Student: The target is bacterial uL18, a protein of the large ribosomal subunit. Its site is a mostly helical surface with a little loop and strand, and the binder is a nanobody.

Target sequence: MKKQSKLQRKRRVRAKVSGTSTRPRLSVFRSSKFIYAQIIDDTKSKTLVSFSSRNLPAKVAKIAKTEVAGLVGEELAKRAKRKKITKVVFDRGSYKYHGRIEALAEGARKGGLKF

Starting binder: QVQLVESGGGLVQPGGSLRLSCAASGFSLDDDEIALLGWFRQAPGQGLEAVAAIVPKYDYTYYADSVKGRFTISRDNSKNTLYLQMNSLRAEDTAVYYCAADTDEDDDDLNSFEYWGQGTLVTVSS

Here is the predicted structure of the unmutated complex.
């Protein structure tokens, strides 16, 4: 059996973020080309709102990935407000809070989400 | 017959301002088929550079880093006109400026815009 690394142990100790119907979870996924965001009610295993850079024109998505991440966050927040969702728990997953992840979060705050 | 006609270019001192206009005819700037409206520029001997764009469907704007905070893209649908307000102009802003419109959401080639204006020259010189 391989010896477990410090990095693997740190990841296992990290608390899993969970959302509720009144404060759902803002989850992000980042690929090399696109960034995706969802607002999830974990008590029902249901995505309430979603948006991604794939929904934007390809020319825009190609030019400025970090700025586009901010636009994704902002539009997600606008869609959430139409469904009367204002407070979420932010789930950055295994991503560090910088770059596109940070831009998405700041865009979501600009669009009116609290977290 | 689709046309885009730029105006408002000219000679201006560093630190000055200009407002470019792009009058559209043959289509409406708020048409649901328009995926992207933009301003581009080309300095002498340089390639085409995207300056600013609007995504009409989401009413979102973005700007090149070189112009952020200084330039503002906008439109007036009642006049069917796209605008570029250029403030705090610098010598490196000297270029021919083009407006463009595109309906193709899936093509990622900046040079594949369907409709282009003839360009208007902006010269920033002391």
């Amino acid at each position: 059996m391989k010896k477990q690394s410090k990095l693997q142990r740190k990841r296992r100790v990290r608390a899993k973020v969970s959302g509720t119907s009144t404060r759902p979870r803002l989850s992000v996924f980042r690929s090399s080309k696109f960034i995706y965001a969802q607002i999830i009610d974990d008590t029902k295993s249901k995505t309430l709102v979603s948006f991604s850079s794939r929904n934007l024109p390809a020319k825009v998505a190609k030019i400025a990935k970090t700025e586009v991440a901010g636009l994704v966050g902002e539009e997600l927040a606008k869609r959430a407000k139409r469904k009367k969702i204002t407070k979420v728990v932010f789930d950055r997953g295994s991503y560090k809070y910088h770059g596109r992840i940070e831009a998405l979060a700041e865009g979501a705050r600009k669009g009116g989400l609290k977290f | 017959q689709v046309q885009l006609v730029e105006s408002g270019g000219g000679l201006v001192q560093p630190g000055g301002s200009l407002r470019l206009s792009c009058a559209a005819s043959g289509f409406s700037l708020d048409d649901d088929e328009i995926a992207l409206l933009g301003w581009f520029r080309q300095a002498p001997g340089q390639g085409l550079e995207a300056v600013a764009a609007i995504v009409p469907k989401y009413d979102y704007t973005y700007y090149a880093d070189s112009v952020k905070g200084r330039f503002t893209i906008s439109r007036d649908n009642s006049k069917n006109t796209l605008y570029l307000q250029m403030n705090s102009l610098r010598a490196e802003d000297t270029a021919v400026y083009y407006c463009a419109a595109d309906t193709d959401e899936d093509d990622d080639d900046l040079n594949s815009f369907e409709y282009w204006g003839q360009g208007t020259l902006v010269t920033v010189s002391s």

How should I read the outcomes?

Tutor: The structures and outcomes all come from computation, and none has been confirmed by experiment. Each round is compared with the parent sequence, meaning the best design so far. Changes are always in the binder, and numbering runs sequentially along each chain, without an antibody scheme.

Student: What happens on changing tyrosine 58 to phenylalanine, in CDR2?

Tutor: Predicted binding stays about the same, so the parent sequence stands. Either ring rests against target Phe51, Leu56 and Glu75, which suggests that the hydroxyl adds little.

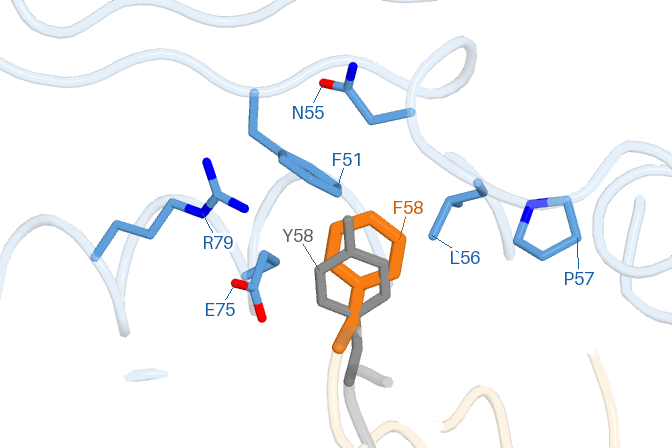
Tyrosine 58 to phenylalanine, with the old side chain gray, the new one orange, and target residues including Phe51, Leu56 and Glu75 blue. Only one of the repeated predictions is pictured each time, with dashes for its possible hydrogen bonds; the text counts only contacts that most of the models share.

Student: And leucine 36 to tryptophan, in CDR1?

Tutor: It is expected to be a comparable binder and is not kept. Tryptophan retains leucine's contacts with target Lys59 and Val60 and adds Pro57, while other contacts come and go. There seems to be room for bulk, but little reward.

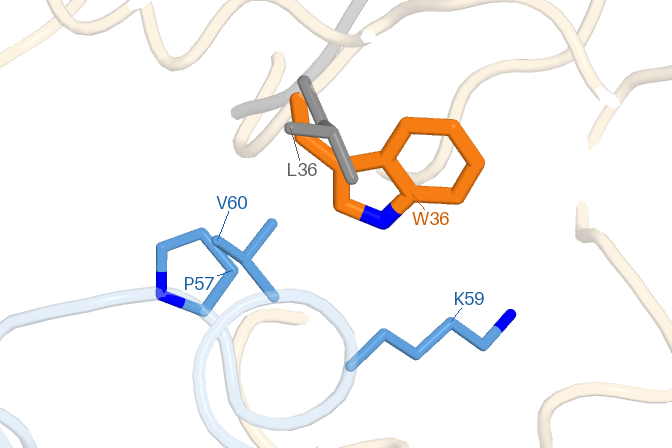
Leucine 36 to tryptophan, with target Pro57, Lys59 and Val60.

Student: What about tyrosine 58 to threonine with phenylalanine 113 to alanine, in CDR3?

Tutor: This is expected to be a weaker binder. In the parent sequence, Tyr58 covers the target patch around Phe51, and Phe113 lies against target Lys59. The variant cannot be placed reliably. Losing two rings plausibly costs packing, but their effects cannot be separated.

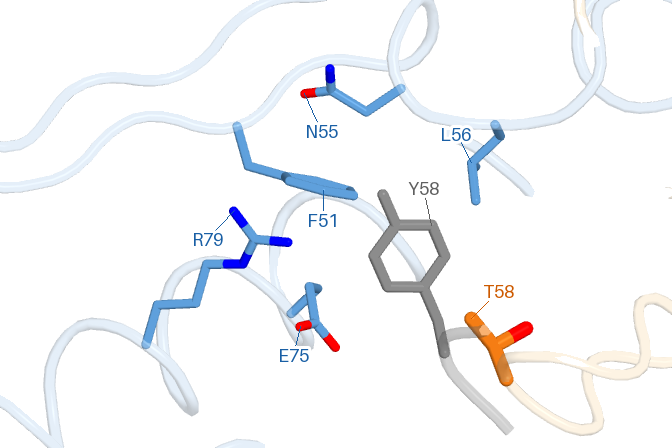
Tyrosine 58 to threonine, with target Phe51, Leu56 and Glu75.

Student: How about threonine 61 to arginine in CDR2, with aspartate 108 to leucine in CDR3?

Tutor: A weaker binder is predicted. Binder Thr61 only grazes target Glu67, whereas Asp108 touches target Ala58 and forms a salt bridge with Lys62. Leucine cannot make that bridge, though the variant's position is uncertain and the arginine may also contribute.

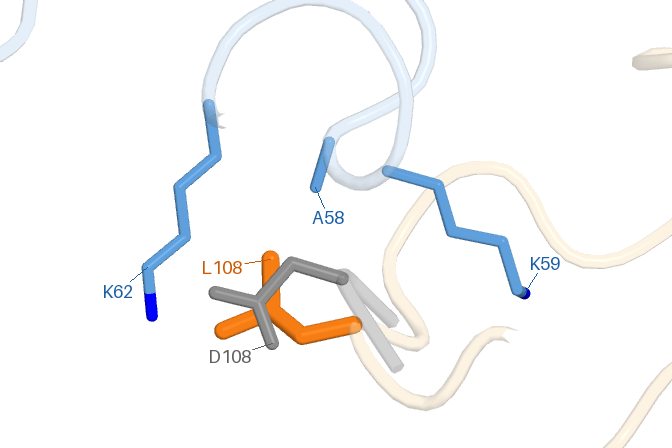
Aspartate 108 to leucine, with target Ala58, Lys59 and Lys62.

Student: What does leucine 36 to lysine do?

Tutor: Binding is expected to weaken, and no dependable arrangement emerges. Leucine sits against target Lys59 and Val60, so lysine would probably bring like charges together. Since tryptophan is tolerated, this position seems to prefer a nonpolar side chain.

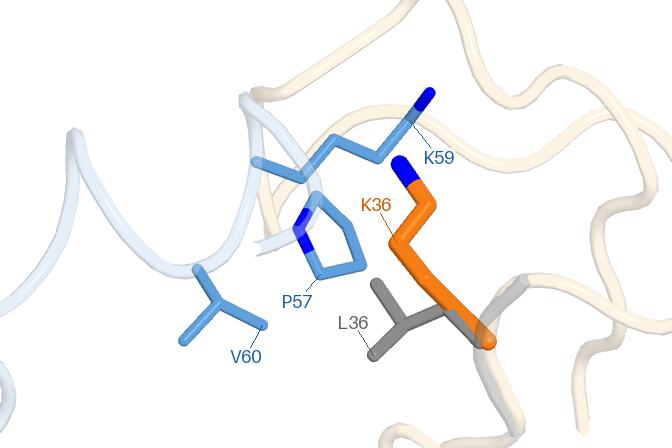
Leucine 36 to lysine, laid onto the parent sequence's pose, with target Pro57, Lys59 and Val60.

Student: And tyrosine 62 to phenylalanine, in CDR2?

Tutor: The prediction is essentially unchanged, and the parent sequence stays. Tyrosine contacts target Ile63, while phenylalanine also reaches Val60, Glu67 and Leu71. Touching more of the target need not improve a design.

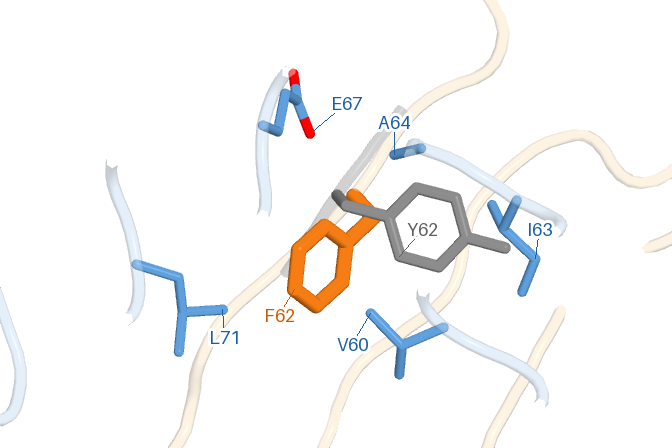
Tyrosine 62 to phenylalanine, with target Val60, Ile63, Glu67 and Leu71.

Student: What comes of aspartate 102 to tryptophan, in CDR3?

Tutor: The variant is expected to be a weaker binder. Aspartate pairs with the positive charge of target Lys59, which a bulky neutral ring cannot do in the same way. With no trustworthy structure, either lost charge or crowding could be responsible.

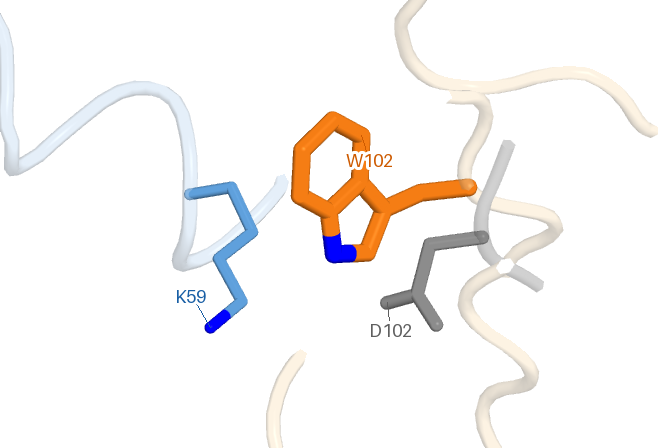
Aspartate 102 to tryptophan, with target Lys59.

Student: How does tyrosine 62 to valine fare?

Tutor: It is expected to be a stronger binder and becomes the parent sequence. Valine keeps the contact with target Ile63 and adds Ala64. Binder Ala50, Tyr60 and Leu110 gain contacts with target Ile63, Glu74 and Lys62 respectively, although binder Leu36 leaves target Val60. A compact side chain may let the surfaces settle together better than either ring does.

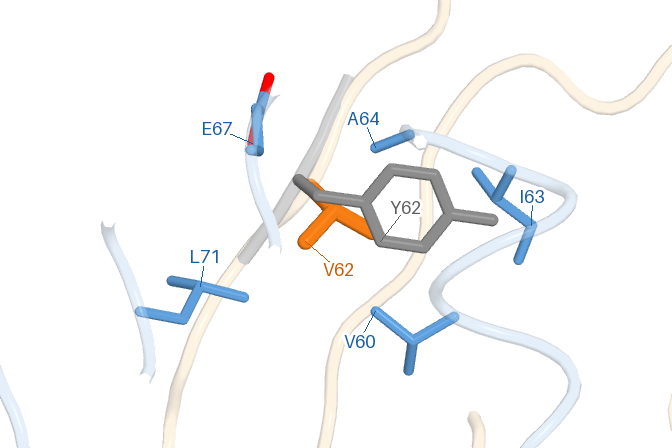
Tyrosine 62 to valine, with target Ile63, Ala64 and Glu67.

Student: What about aspartate 108 to threonine with leucine 110 to asparagine, both in CDR3?

Tutor: A much weaker binder is expected. Threonine trades the salt bridge to target Lys62 for a backbone hydrogen bond. Leucine lies against target Lys59, Lys62 and Ile63, whereas asparagine merely brushes Lys59. Charge pairing and nonpolar packing both suffer, so either could explain the drop.

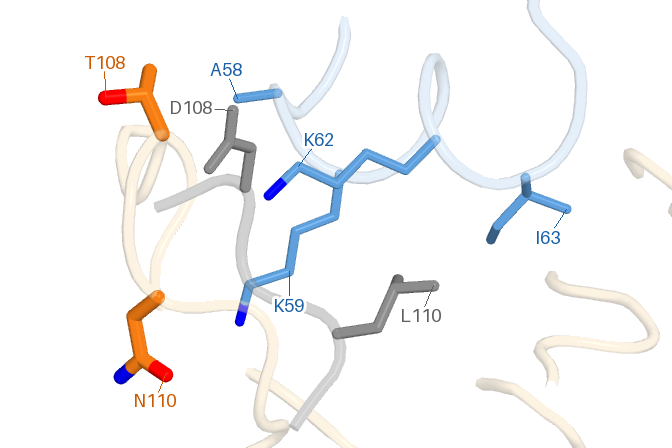
Aspartate 108 to threonine and leucine 110 to asparagine, with target Ala58, Lys59, Lys62 and Ile63.

Student: And alanine 35 to leucine in CDR1, with tyrosine 58 to asparagine?

Tutor: Predicted binding falls sharply. In the parent sequence, Ala35 touches target Pro57, while Tyr58 covers its usual patch and hydrogen bonds to the backbone of target Asn55. The variant has no reliable placement, but a small polar asparagine seems a poor substitute for the ring.

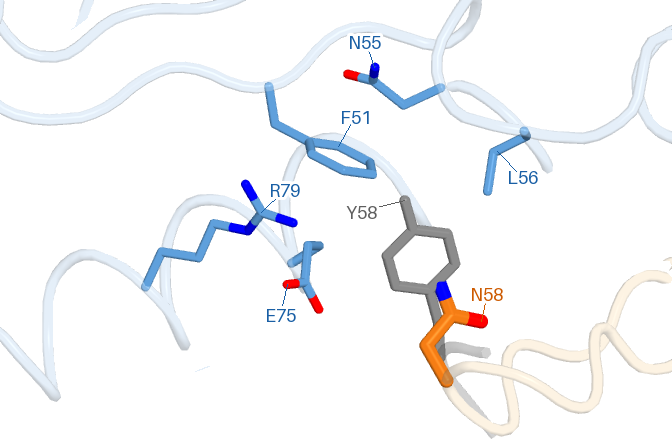
Tyrosine 58 to asparagine, with target Phe51, Asn55, Leu56 and Glu75.

Student: What does alanine 35 to leucine do alone?

Tutor: This is expected to be a weaker binder. Despite its size, leucine makes less contact with target Pro57 than alanine does, suggesting an awkward fit. The loss is smaller than in the previous round, so the asparagine probably does additional harm there.

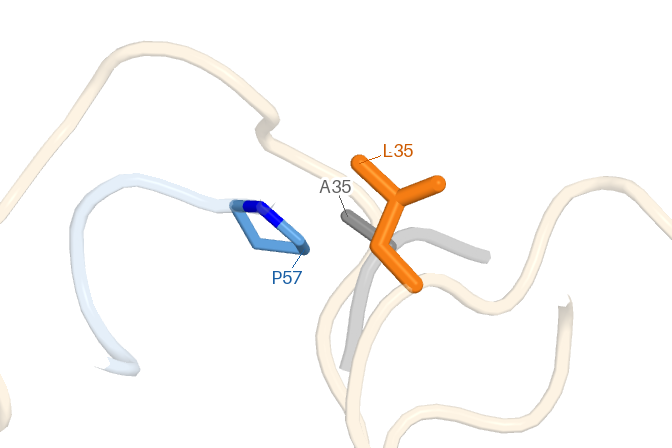
Alanine 35 to leucine, with target Pro57.

Student: How about tyrosine 58 to phenylalanine with aspartate 107 to serine, in CDR3?

Tutor: Together they are expected to give a stronger binder, and both enter the parent sequence. Phenylalanine keeps the ring contacts but loses the bond to target Asn55, and serine preserves a backbone hydrogen bond to target Lys59. Binder Asp65 gains a hydrogen bond to target Thr66, while binder Asp108 loses its salt bridge. The earlier neutral result for phenylalanine hints at serine, but that involved a different parent sequence, and the contacts offer no clear explanation.

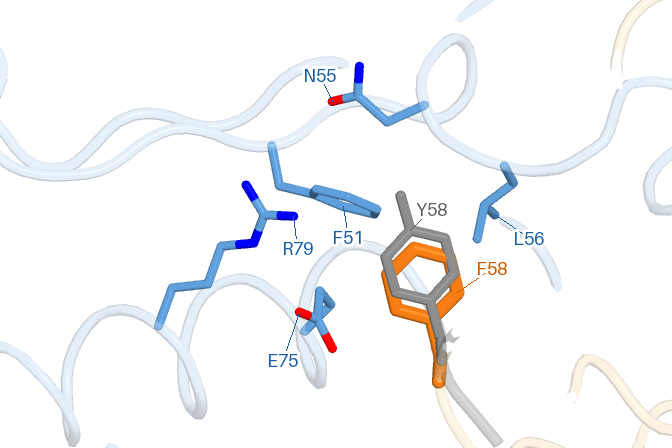
Tyrosine 58 to phenylalanine, with target Phe51, Asn55, Leu56 and Glu75.

Student: And serine 107 to glutamine?

Tutor: An equally good binder is predicted, so serine stays. The hydrogen bond to target Lys59 persists with aspartate, serine or glutamine, as suits an interaction made through the backbone.

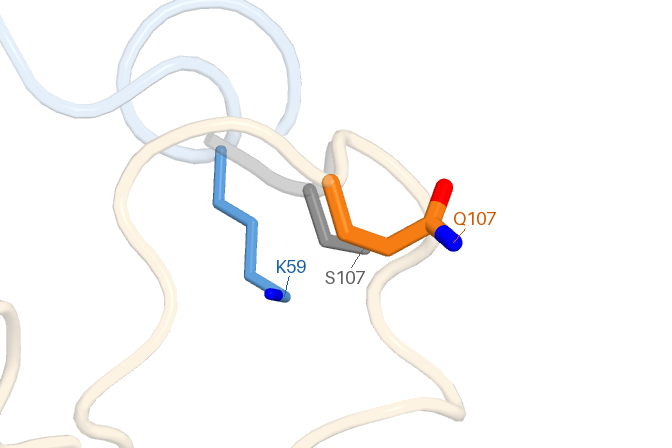
Serine 107 to glutamine, with target Lys59.

Student: What happens with valine 55 to leucine, in CDR2?

Tutor: The result is expected to be a much stronger binder, and it becomes the parent sequence. Valine touches target Pro57, while the longer leucine reaches target Val60 instead, perhaps filling a nonpolar space better. Binder Tyr60 and Val62 gain contacts with target Lys78 and Glu67 respectively. Binder Asp108 recovers its salt bridge to target Lys62, although binder Lys68 loses one to target Glu67.

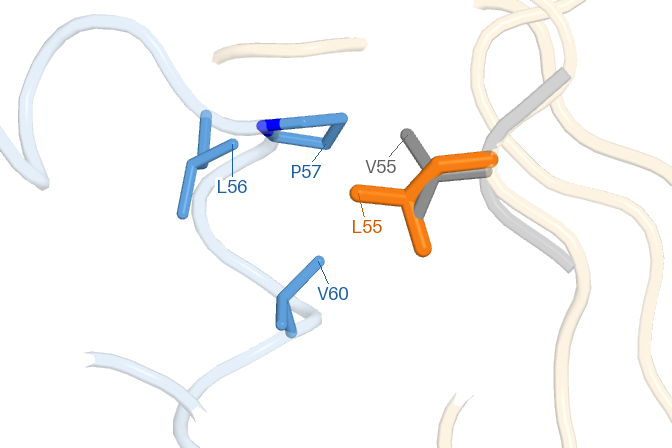
Valine 55 to leucine, with target Leu56, Pro57 and Val60.

Student: What about tyrosine 60 to tryptophan in CDR2, with serine 107 to aspartate?

Tutor: Expected binding is far weaker. Tyrosine lies along target Leu71, Glu74, Glu75 and Lys78, hydrogen bonding to both the side chain and backbone of Glu75. Tryptophan touches target Leu56, Leu71 and Glu75 without those bonds. That loss is a plausible cause, but the aspartate could share the blame, even though it keeps the backbone bond to target Lys59.

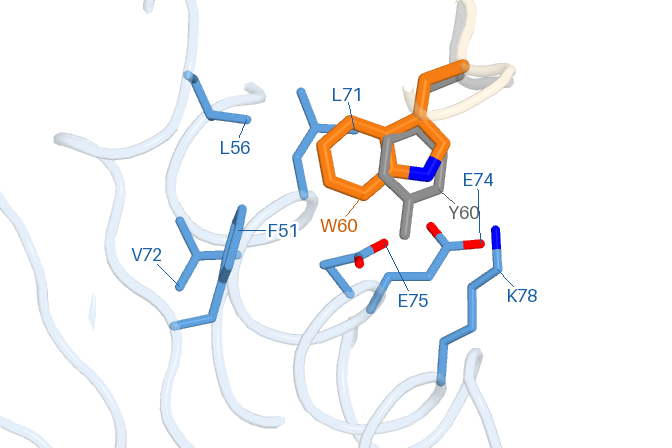
Tyrosine 60 to tryptophan, with target Leu56, Leu71, Glu74, Glu75 and Lys78.

Student: And phenylalanine 58 to arginine with aspartate 102 to tryptophan?

Tutor: This pair is expected to make a much weaker binder, and its position on the target is unresolved. It removes both the ring against target Phe51 and Leu56 and the salt bridge to target Lys59. The tryptophan is unfavorable alone in an earlier round, but arginine's share is unknown.

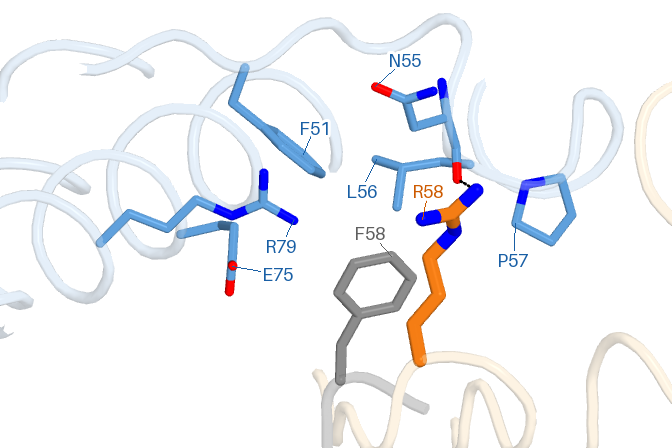
Phenylalanine 58 to arginine, with target Phe51, Leu56 and Glu75.

Student: What does aspartate 102 to proline do?

Tutor: A far weaker binder is predicted. The salt bridge to target Lys59 disappears, and proline makes no consistent contact in its place. Proline may also distort the loop, but tryptophan's poor result here supports a role for the charge.

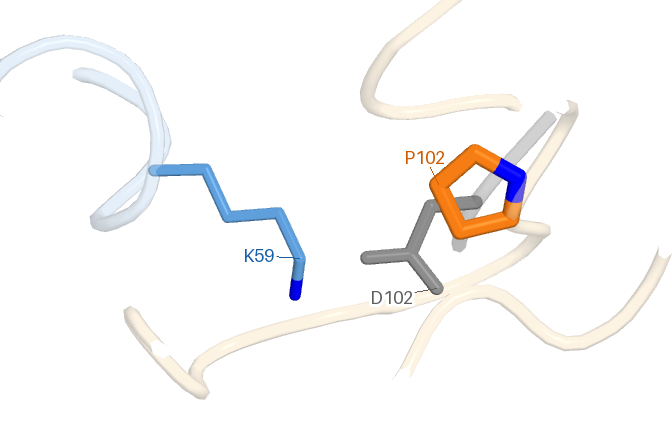
Aspartate 102 to proline, with target Lys59.

Student: Which design comes out best overall?

Tutor: It combines valine 55 to leucine, tyrosine 58 to phenylalanine, tyrosine 62 to valine and aspartate 107 to serine. It is expected to be a much stronger binder than the start, and its interface is modelled with confidence.

Final binder: QVQLVESGGGLVQPGGSLRLSCAASGFSLDDDEIALLGWFRQAPGQGLEAVAAILPKFDYTVYADSVKGRFTISRDNSKNTLYLQMNSLRAEDTAVYYCAADTDEDSDDLNSFEYWGQGTLVTVSS

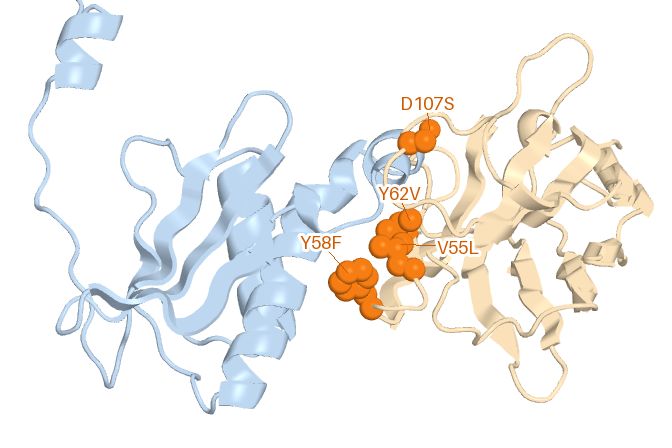
The whole final complex, with the target pale blue, the binder pale orange and the changed side chains as orange spheres.

Student: So what does this target want from a binder?

Tutor: The predictions favor well-fitted nonpolar side chains in CDR2: leucine at 55 against target Val60, an aromatic ring at 58 over target Phe51 and Leu56, and a compact valine at 62 beside target Ala64, Glu67 and Leu71. Tyrosine at 60 adds hydrogen bonds to target Glu75, though its only replacement comes in a paired change.

In CDR3, they favor acidic and nonpolar partners for the target's lysines, which have charged tips on hydrocarbon stems. Binder Asp102 pairs with target Lys59 and binder Asp108 with target Lys62, while binder Leu110 and Phe113 lie alongside. Among these, only Asp102 is supported by single changes. At 107, neutral serine and glutamine serve about equally.

The predictions argue against lysine at 36, leucine in place of the small alanine at 35, and giving up the acid at 102. Less directly, the paired changes warn against removing the rings at 58 and 113, the charge at 108 or the nonpolar side chain at 110.